The binder covers a patch of large ribosomal subunit protein uL30 made of a helix, neighbouring strands and several loops. The patch combines aromatic and other nonpolar side chains with small polar and charged ones, and the second and third helices of an 86-residue minibinder lie across it.

Target sequence: MSDDEKTILAIRVRGQVRVRPQIETTLDNLLLIRLHHARLITMNQSMSGMITKVKDYITWGEPSLELIEQLLTKRGRLPGNRRLTDEYVKANSDYKSIKAFAKALVKGEAKISDVKDLKPIFRLTPPSKGYRGKTKLPIGMGGVTGYRGEGINDLAQRMI

Starting binder sequence: DAEEAFRRLREALRGRYRVLLEAVRKPEGSYETLRKRFNALMLFYMRELKKLGVSPEARAELSAEMAEKFNELDRAIDELKAREAQ

Here is the predicted structure of the unmutated complex.
């Protein structure tokens, strides 16, 4: 059962203006509260339904080990807006380093909450060179939203 | 053999894609049922790809193919919902 779960990265690409209440509630439950916020999410049948509900407001796909390590290193935050470090991970989890934690995350063996007080939301910047499409349209129609597979890694790297 | 397992997965994915696309085009399909089948196919893909130790190039090629196919199915299923609302 745990072997059926995969970690995905989801990024909110549309803002809060004129969002239907049901969609806003689902985005809030996913902690994708503001534009350019991102989350690592454990994908399962229940979660796939939530992603479908909000698919017009996010883009998502399968993050690489390298990307997760970069996210944790550059955008991982603790209370007081402190940066995540290898020393903190070693002292406050079962993992020896950020890289070891990232390896477990990509395999779906860990959750962000396994490191004490690590904030679950990654605050990213607008992507360098832009989104390369209209944020109100899905991928494949000249847009940005929806599933992009491993293409999420190129986009996320431009937002770190 | 990892290379053969990858080929079998790719052919299974292509087969299930075709079956689902045809089902979306038939009048008896319902949005809710087809959306559940779409989500199940996507989860199957992620689960099975996770199990395979294939080259980065092979994984990237399959990922691009499946993203296109899933986006096509997603649009077709949404078009079905629009027709049902009329």
């Amino acid at each position: 059962m745990s072997d059926d779960e995969k970690t995905i990265l989801a990024i909110r690409v549309r803002g809060q203006v004129r969002v239907r209440p049901q969609i806003e509630t689902t985005l809030d439950n996913l902690l994708l509260i503001r534009l350019h916020h991102a989350r690592l999410i454990t994908m399962n049948q229940s979660m796939s339904g939530m992603i479908t509900k909000v698919k017009d407001y996010i883009t998502w796909g399968e993050p690489s080990l390298e990307l997760i390590e970069q996210l944790l290193t550059k955008r991982g935050r603790l209370p007081g807006n402190r940066r995540l470090t290898d020393e903190y991970v070693k002292a406050n989890s079962d993992y020896k380093s950020i890289k070891a934690f990232a390896k477990a995350l990509v395999k779906g063996e860990a959750k962000i909450s396994d490191v004490k007080d690590l904030k679950p939301i990654f605050r990213l910047t607008p992507p360098s060179k832009g989104y390369r499409g209209k944020t109100k349209l899905p991928i494949g129609m000249g847009g940005v939203t929806g599933y992009r597979g491993e293409g999420i890694n190129d986009l996320a790297q431009r937002m770190i | 053999d990892a290379e053969e397992a990858f080929r079998r997965l790719r052919e299974a994915l292509r087969g299930r894609y075709r079956v689902l696309l045809e089902a979306v085009r038939k009048p008896e399909g319902s949005y809710e049922t087809l959306r559940k089948r779409f989500n199940a196919l996507m989860l199957f893909y992620m689960r099975e790809l996770k199990k395979l130790g294939v080259s980065p190039e092979a994984r990237a090629e399959l990922s691009a193919e499946m993203a296109e196919k899933f986006n096509e199915l997603d649009r077709a299923i949404d078009e079905l919902k629009a027709r049902e609302a009329q």

All structures and binding effects described here are predicted by computation, not measured. Each design is made from, and compared with, the working design, which is the best one found up to that point.

## Design 1: D78H

D78H is expected to give a much weaker binder. D78, on the binder's third helix, forms a salt bridge with the target's K55. With histidine there, the binder has no reliably predicted position on the target. Histidine cannot supply a negative charge, which suggests that the charge pairing matters. The starting sequence remains the working design.

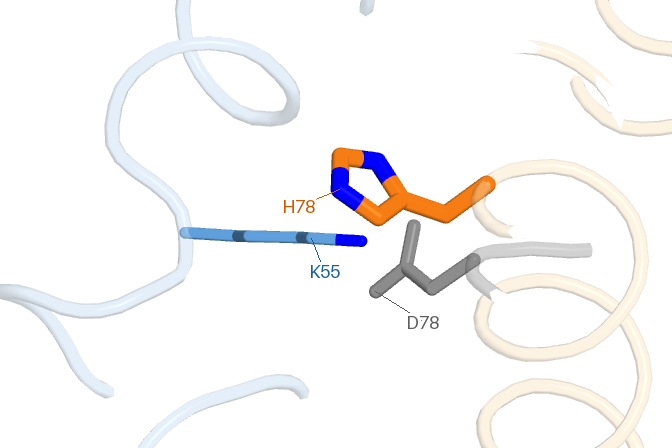
D78H beside the target's K55, with the old side chain in gray, the new one in orange and target residues in blue. These views use one predicted model apiece and draw its polar contacts as dashes; some don't hold up in repeat predictions, and the text doesn't count them.

## Design 2: N39G+M46F+R47L+A60E

Together, N39G+M46F+R47L+A60E are expected to make a far weaker binder. On the second helix, G39 loses most of the asparagine's contact with the target's S48. F46 keeps the methionine's neighbours, target W60 and Y147, and also reaches K6, M43 and E62. L47 still meets the target's D4 and adds E5, but has no positive charge to offer these acids. On the third helix, E60 brings a negative charge near the target's E150.

Added contacts, including hydrogen bonds from binder Y45 to target E62 and Y147, evidently do not compensate. Charge repulsion may contribute, but no substitution can be blamed individually. The set is dropped.

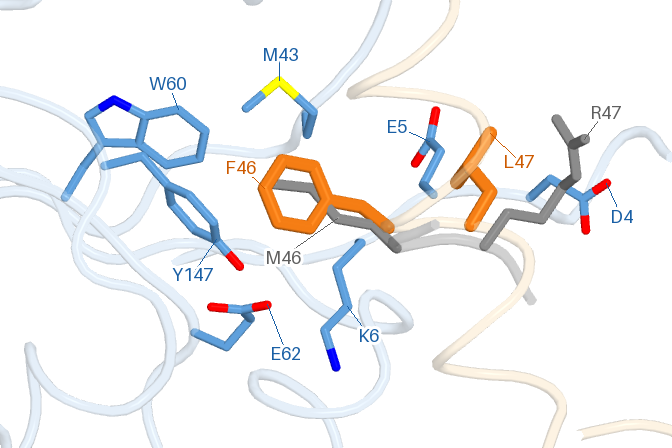
M46F and R47L among target residues D4, E5, K6, M43, W60, E62 and Y147.

## Design 3: R35H

With R35H, a much weaker binder is expected. R35, on the second helix, rests against the target's T52 and lies near the like charge of K55. Removing that repulsion might seem helpful, yet the histidine variant cannot be placed on the target with confidence. The arginine's long reach may matter more than its charge costs, and it stays.

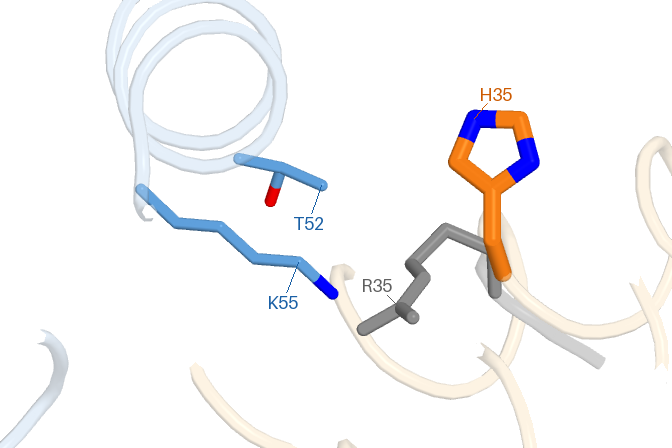
R35H with the target's T52 and K55.

## Design 4: P27G

P27G is expected to leave binding about as strong as before. The position lies in a binder loop, where neither proline nor glycine makes steady contact with the target. A hydrogen bond appears elsewhere, between binder N39 and target T52, without evident benefit. The working design is unchanged.

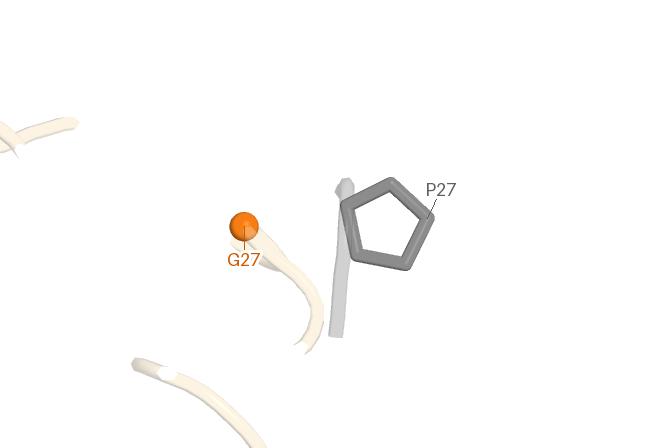
P27G, with no target residue close enough to be drawn.

## Design 5: R59H

The R59H variant is expected to be a weaker binder. R59, on the third helix, lies against the target's E150. Histidine keeps that contact and adds a hydrogen bond, and binder N39 again bonds to target T52, but binder S63 no longer nestles against E150. A long, positively charged side chain probably suits this glutamate better than a short, largely neutral ring, so R59 is retained.

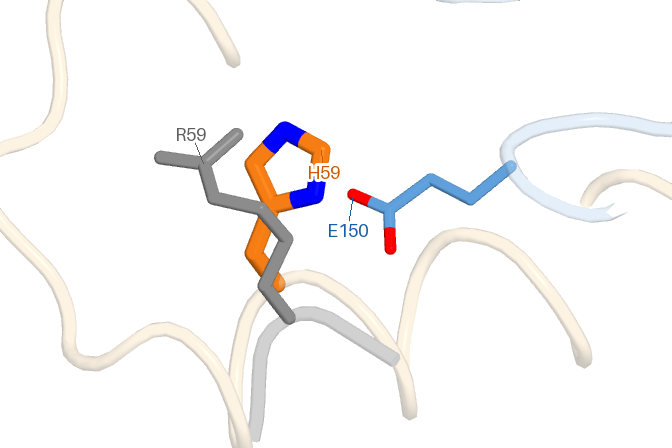
R59H next to the target's E150.

## Design 6: R35T

R35T is also expected to be a far weaker binder. The arginine's contact with the target's T52 gives way to a complex with no dependable predicted arrangement. Histidine and threonine differ in shape, but both are shorter than arginine and lack its full charge. Their shared result suggests that position 35 needs something arginine supplies, although reach and charge are not separated. R35 stays.

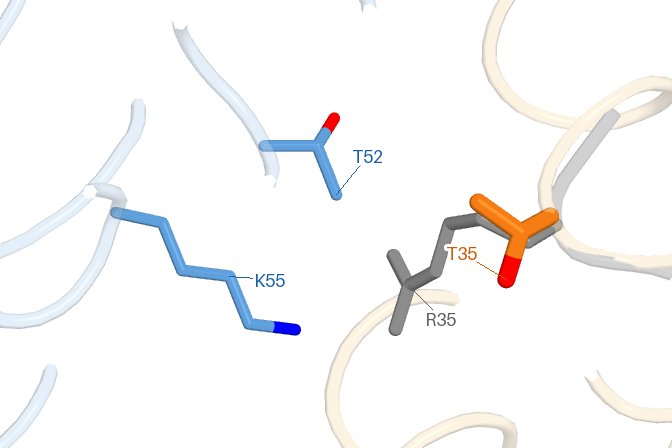
R35T with the target's T52 and K55.

## Design 7: N39L+R47P+K50Y+D74N

A much weaker binder is expected from N39L+R47P+K50Y+D74N. In the working design, N39 touches the target's S48, R47 touches D4, K50 hydrogen-bonds to the backbone of E5 and K107, and D74 forms a salt bridge with K55. The variant has no trustworthy bound position. Proline can disrupt a helix and asparagine removes a charge partner of K55, so either could be responsible, as could the other substitutions. None is kept.

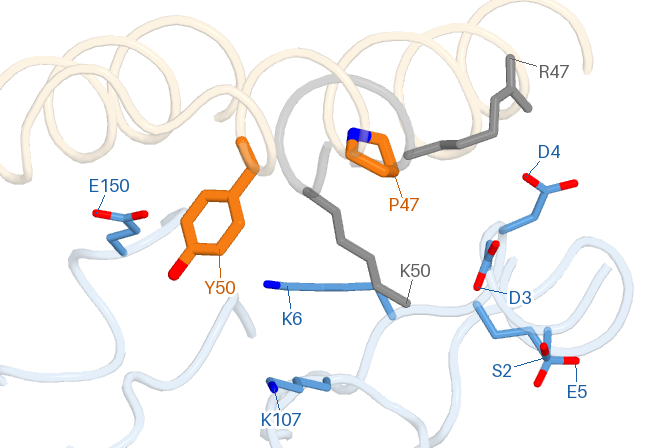
K50Y and R47P, with the variant laid onto the earlier design's pose, near target residues including D4, E5, K6 and K107.

## Design 8: M46S+R47E+R59N+F70H

M46S+R47E+R59N+F70H is expected to bind far more weakly. Binder M46 originally covers the target's W60 and Y147, F70 also lies against Y147, and R47 and R59 meet the acidic D4 and E150, respectively. After substitution, the binder's placement is uncertain. The set reduces nonpolar surface over the aromatic rings and removes positive charge beside the acids. These are plausible causes whose shares cannot be separated, and the set is discarded.

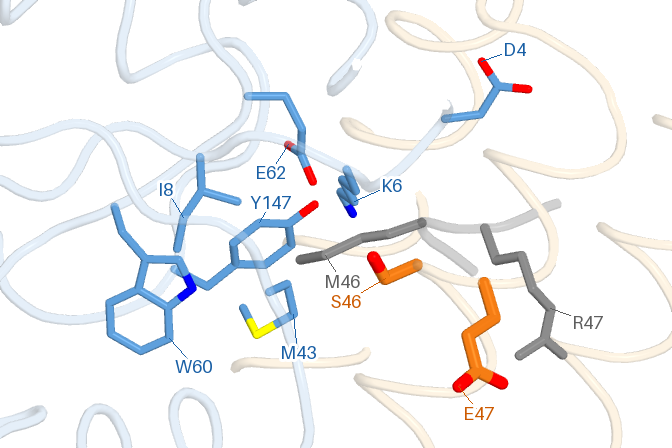
M46S and R47E among target residues D4, K6, I8, M43, W60, E62 and Y147.

## Design 9: N39T

N39T is expected to be a stronger binder. Asparagine at this second-helix position rests against the target's S48. Threonine keeps that contact, hydrogen-bonds to S48 and also touches Q45. Nearby, binder K36 now meets target Q45 and bonds to it through its own backbone, while binder L43 reaches target D4. Contacts from binder M46 to target Y147 and binder R75 to target M141 are lost.

The compact, branched side chain appears to seat the binder better against the target's helix. This variant becomes the working design.

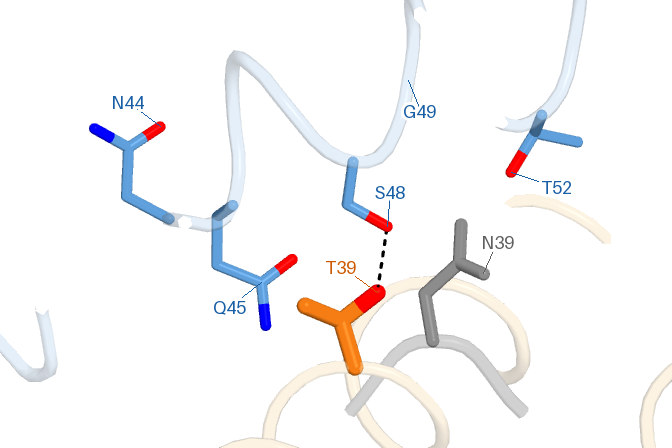
N39T facing the target's N44, Q45, S48, G49 and T52.

## Design 10: K36D+L43H+F70L+N71F

The combination K36D+L43H+F70L+N71F is expected to be a much weaker binder. Beforehand, K36 engages the target's Q45, L43 fits against D4, M43 and N44, F70 lies on Y147, and N71 hydrogen-bonds to the backbone of Y147. The variant yields no convincing complex. Histidine makes a nonpolar contact more polar, leucine removes an aromatic ring, and phenylalanine cannot form the asparagine's hydrogen bond. Any of these, or the charge reversal at 36, could contribute. The working design stands.

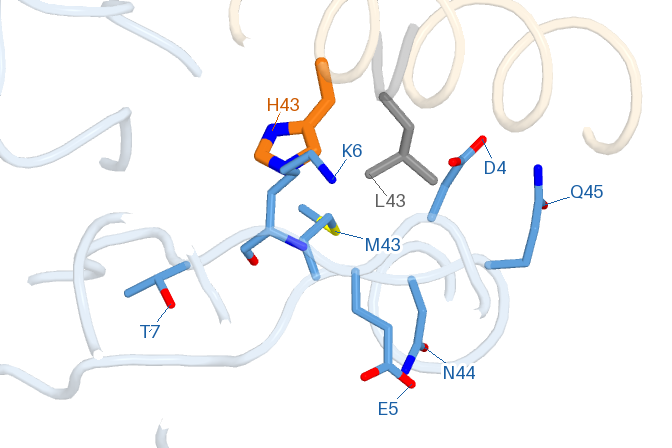
L43H, with the variant laid onto the earlier design's pose, near target residues including D4, M43, N44 and Q45.

## Design 11: K50S

K50S gives what is expected to be a stronger binder. In the working design, K50 on the second helix hydrogen-bonds to the backbone of the target's K107, but sits near the positive charge of target K6. Serine only grazes K6. The backbone bond disappears, as does a salt bridge between binder R47 and target D4, so the gain probably reflects relief of charge repulsion. K50S joins N39T in the working design.

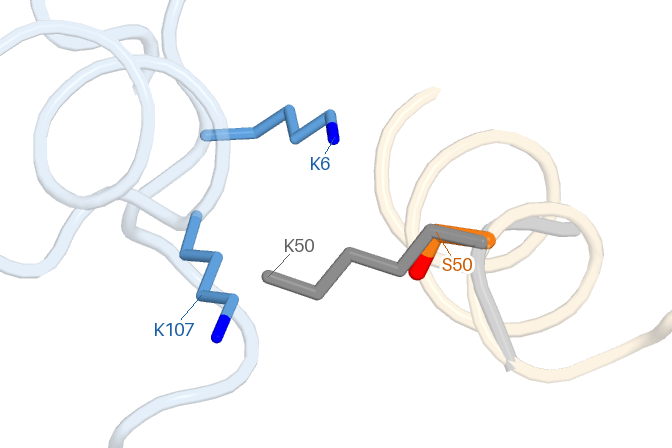
K50S near the target's K6 and K107.

## Design 12: Y17H+P27G+F38M+L49H

With Y17H+P27G+F38M+L49H, the binder is expected to be stronger. Positions 17, 27 and 38 make no steady target contact before or after. On the second helix, L49 only brushes the target's E150, whereas H49 settles against it. Binder R47 regains its salt bridge with target D4, while binder R59 lies less closely against E150.

A polar ring plausibly suits a glutamate better than leucine does, but L49H is not tested alone, and the other substitutions could act through the binder's fold. All four enter the working design.

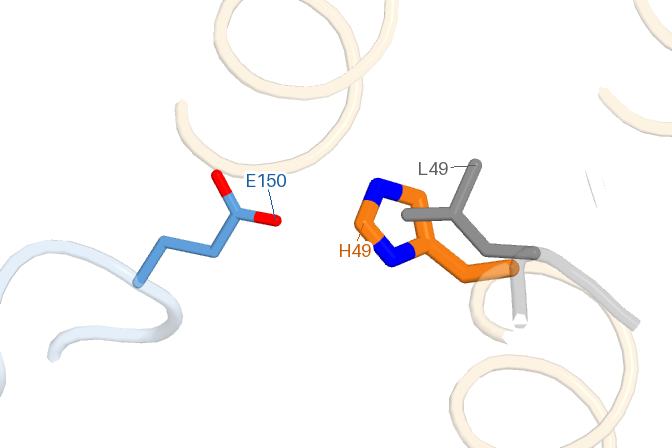
L49H beside the target's E150.

## Design 13: R75M

No appreciable change in binding is expected from R75M. R75, on the third helix, makes only glancing contact with the target's M141. Methionine fits against it more fully, but this nonpolar pairing apparently adds little, and R75 stays.

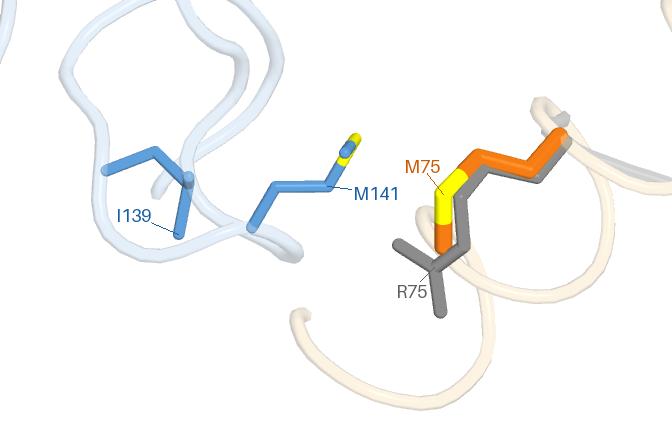
R75M near the target's I139 and M141.

## Design 14: T39V

T39V is expected to be about as strong a binder as the working design. Valine keeps threonine's contacts with the target's Q45 and S48 but cannot hydrogen-bond to S48, and binder R47 loses a contact with target D3. Because the two side chains are nearly the same shape, the earlier gain from N39T probably owes more to fit than to the hydroxyl group. T39 is retained.

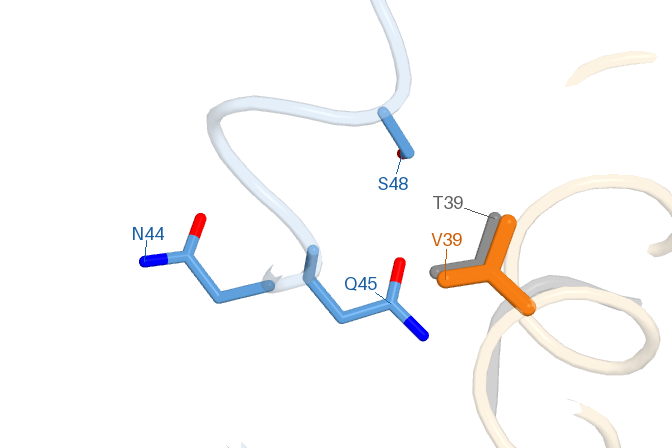
T39V facing the target's N44, Q45 and S48.

## Design 15: A60F

A60F leaves the expected binding strength essentially unchanged. Alanine at this third-helix position scarcely reaches the target's E150. Phenylalanine lies against it, and binder M46 recovers contact with target Y147. A nonpolar ring may have little to offer a charged side chain, and the substitution is not adopted.

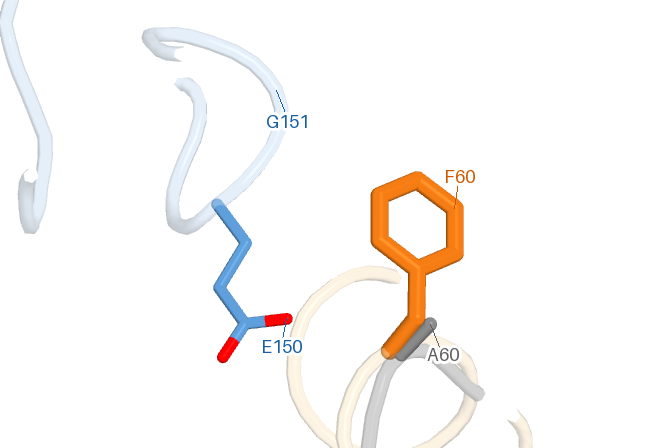
A60F near the target's E150 and G151.

## The resulting binder

The best design overall is design 12, which carries Y17H+P27G+F38M+N39T+L49H+K50S. It is expected to be a much stronger binder than the starting sequence, and its interface is predicted with confidence.

Final binder sequence: DAEEAFRRLREALRGRHRVLLEAVRKGEGSYETLRKRMTALMLFYMREHSKLGVSPEARAELSAEMAEKFNELDRAIDELKAREAQ

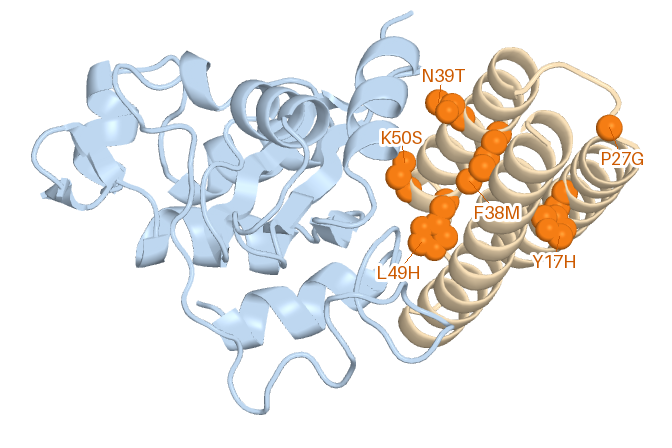
The whole final complex, with the target in pale blue, the binder in pale orange and the side chains that differ from the start as orange spheres.

## What this target wants from a binder

The predictions favor a nonpolar centre, with binder M42, M46 and F70 over the target's W60 and Y147, and binder L43 against target M43. Binder N71 adds a hydrogen bond to the backbone of Y147. Support for these residues comes from their contacts and from combined substitutions, so their individual importance is uncertain.

Around that centre, the predictions favor complementary charges: binder D74 and D78 at target K55, R47 at target D4, and R59 at target E150, which binder H49 and S63 also touch. Against the target's helix, they favor arginine at binder position 35 and a small branched residue, threonine or valine, at 39. Near the target's K6, small, neutral serine is preferred to lysine at binder position 50.

The predictions argue against shortening R35, exchanging D78 or R59 for histidine, or replacing several interface residues at once. Extra nonpolar contact at binder position 60 or 75 brings no expected gain.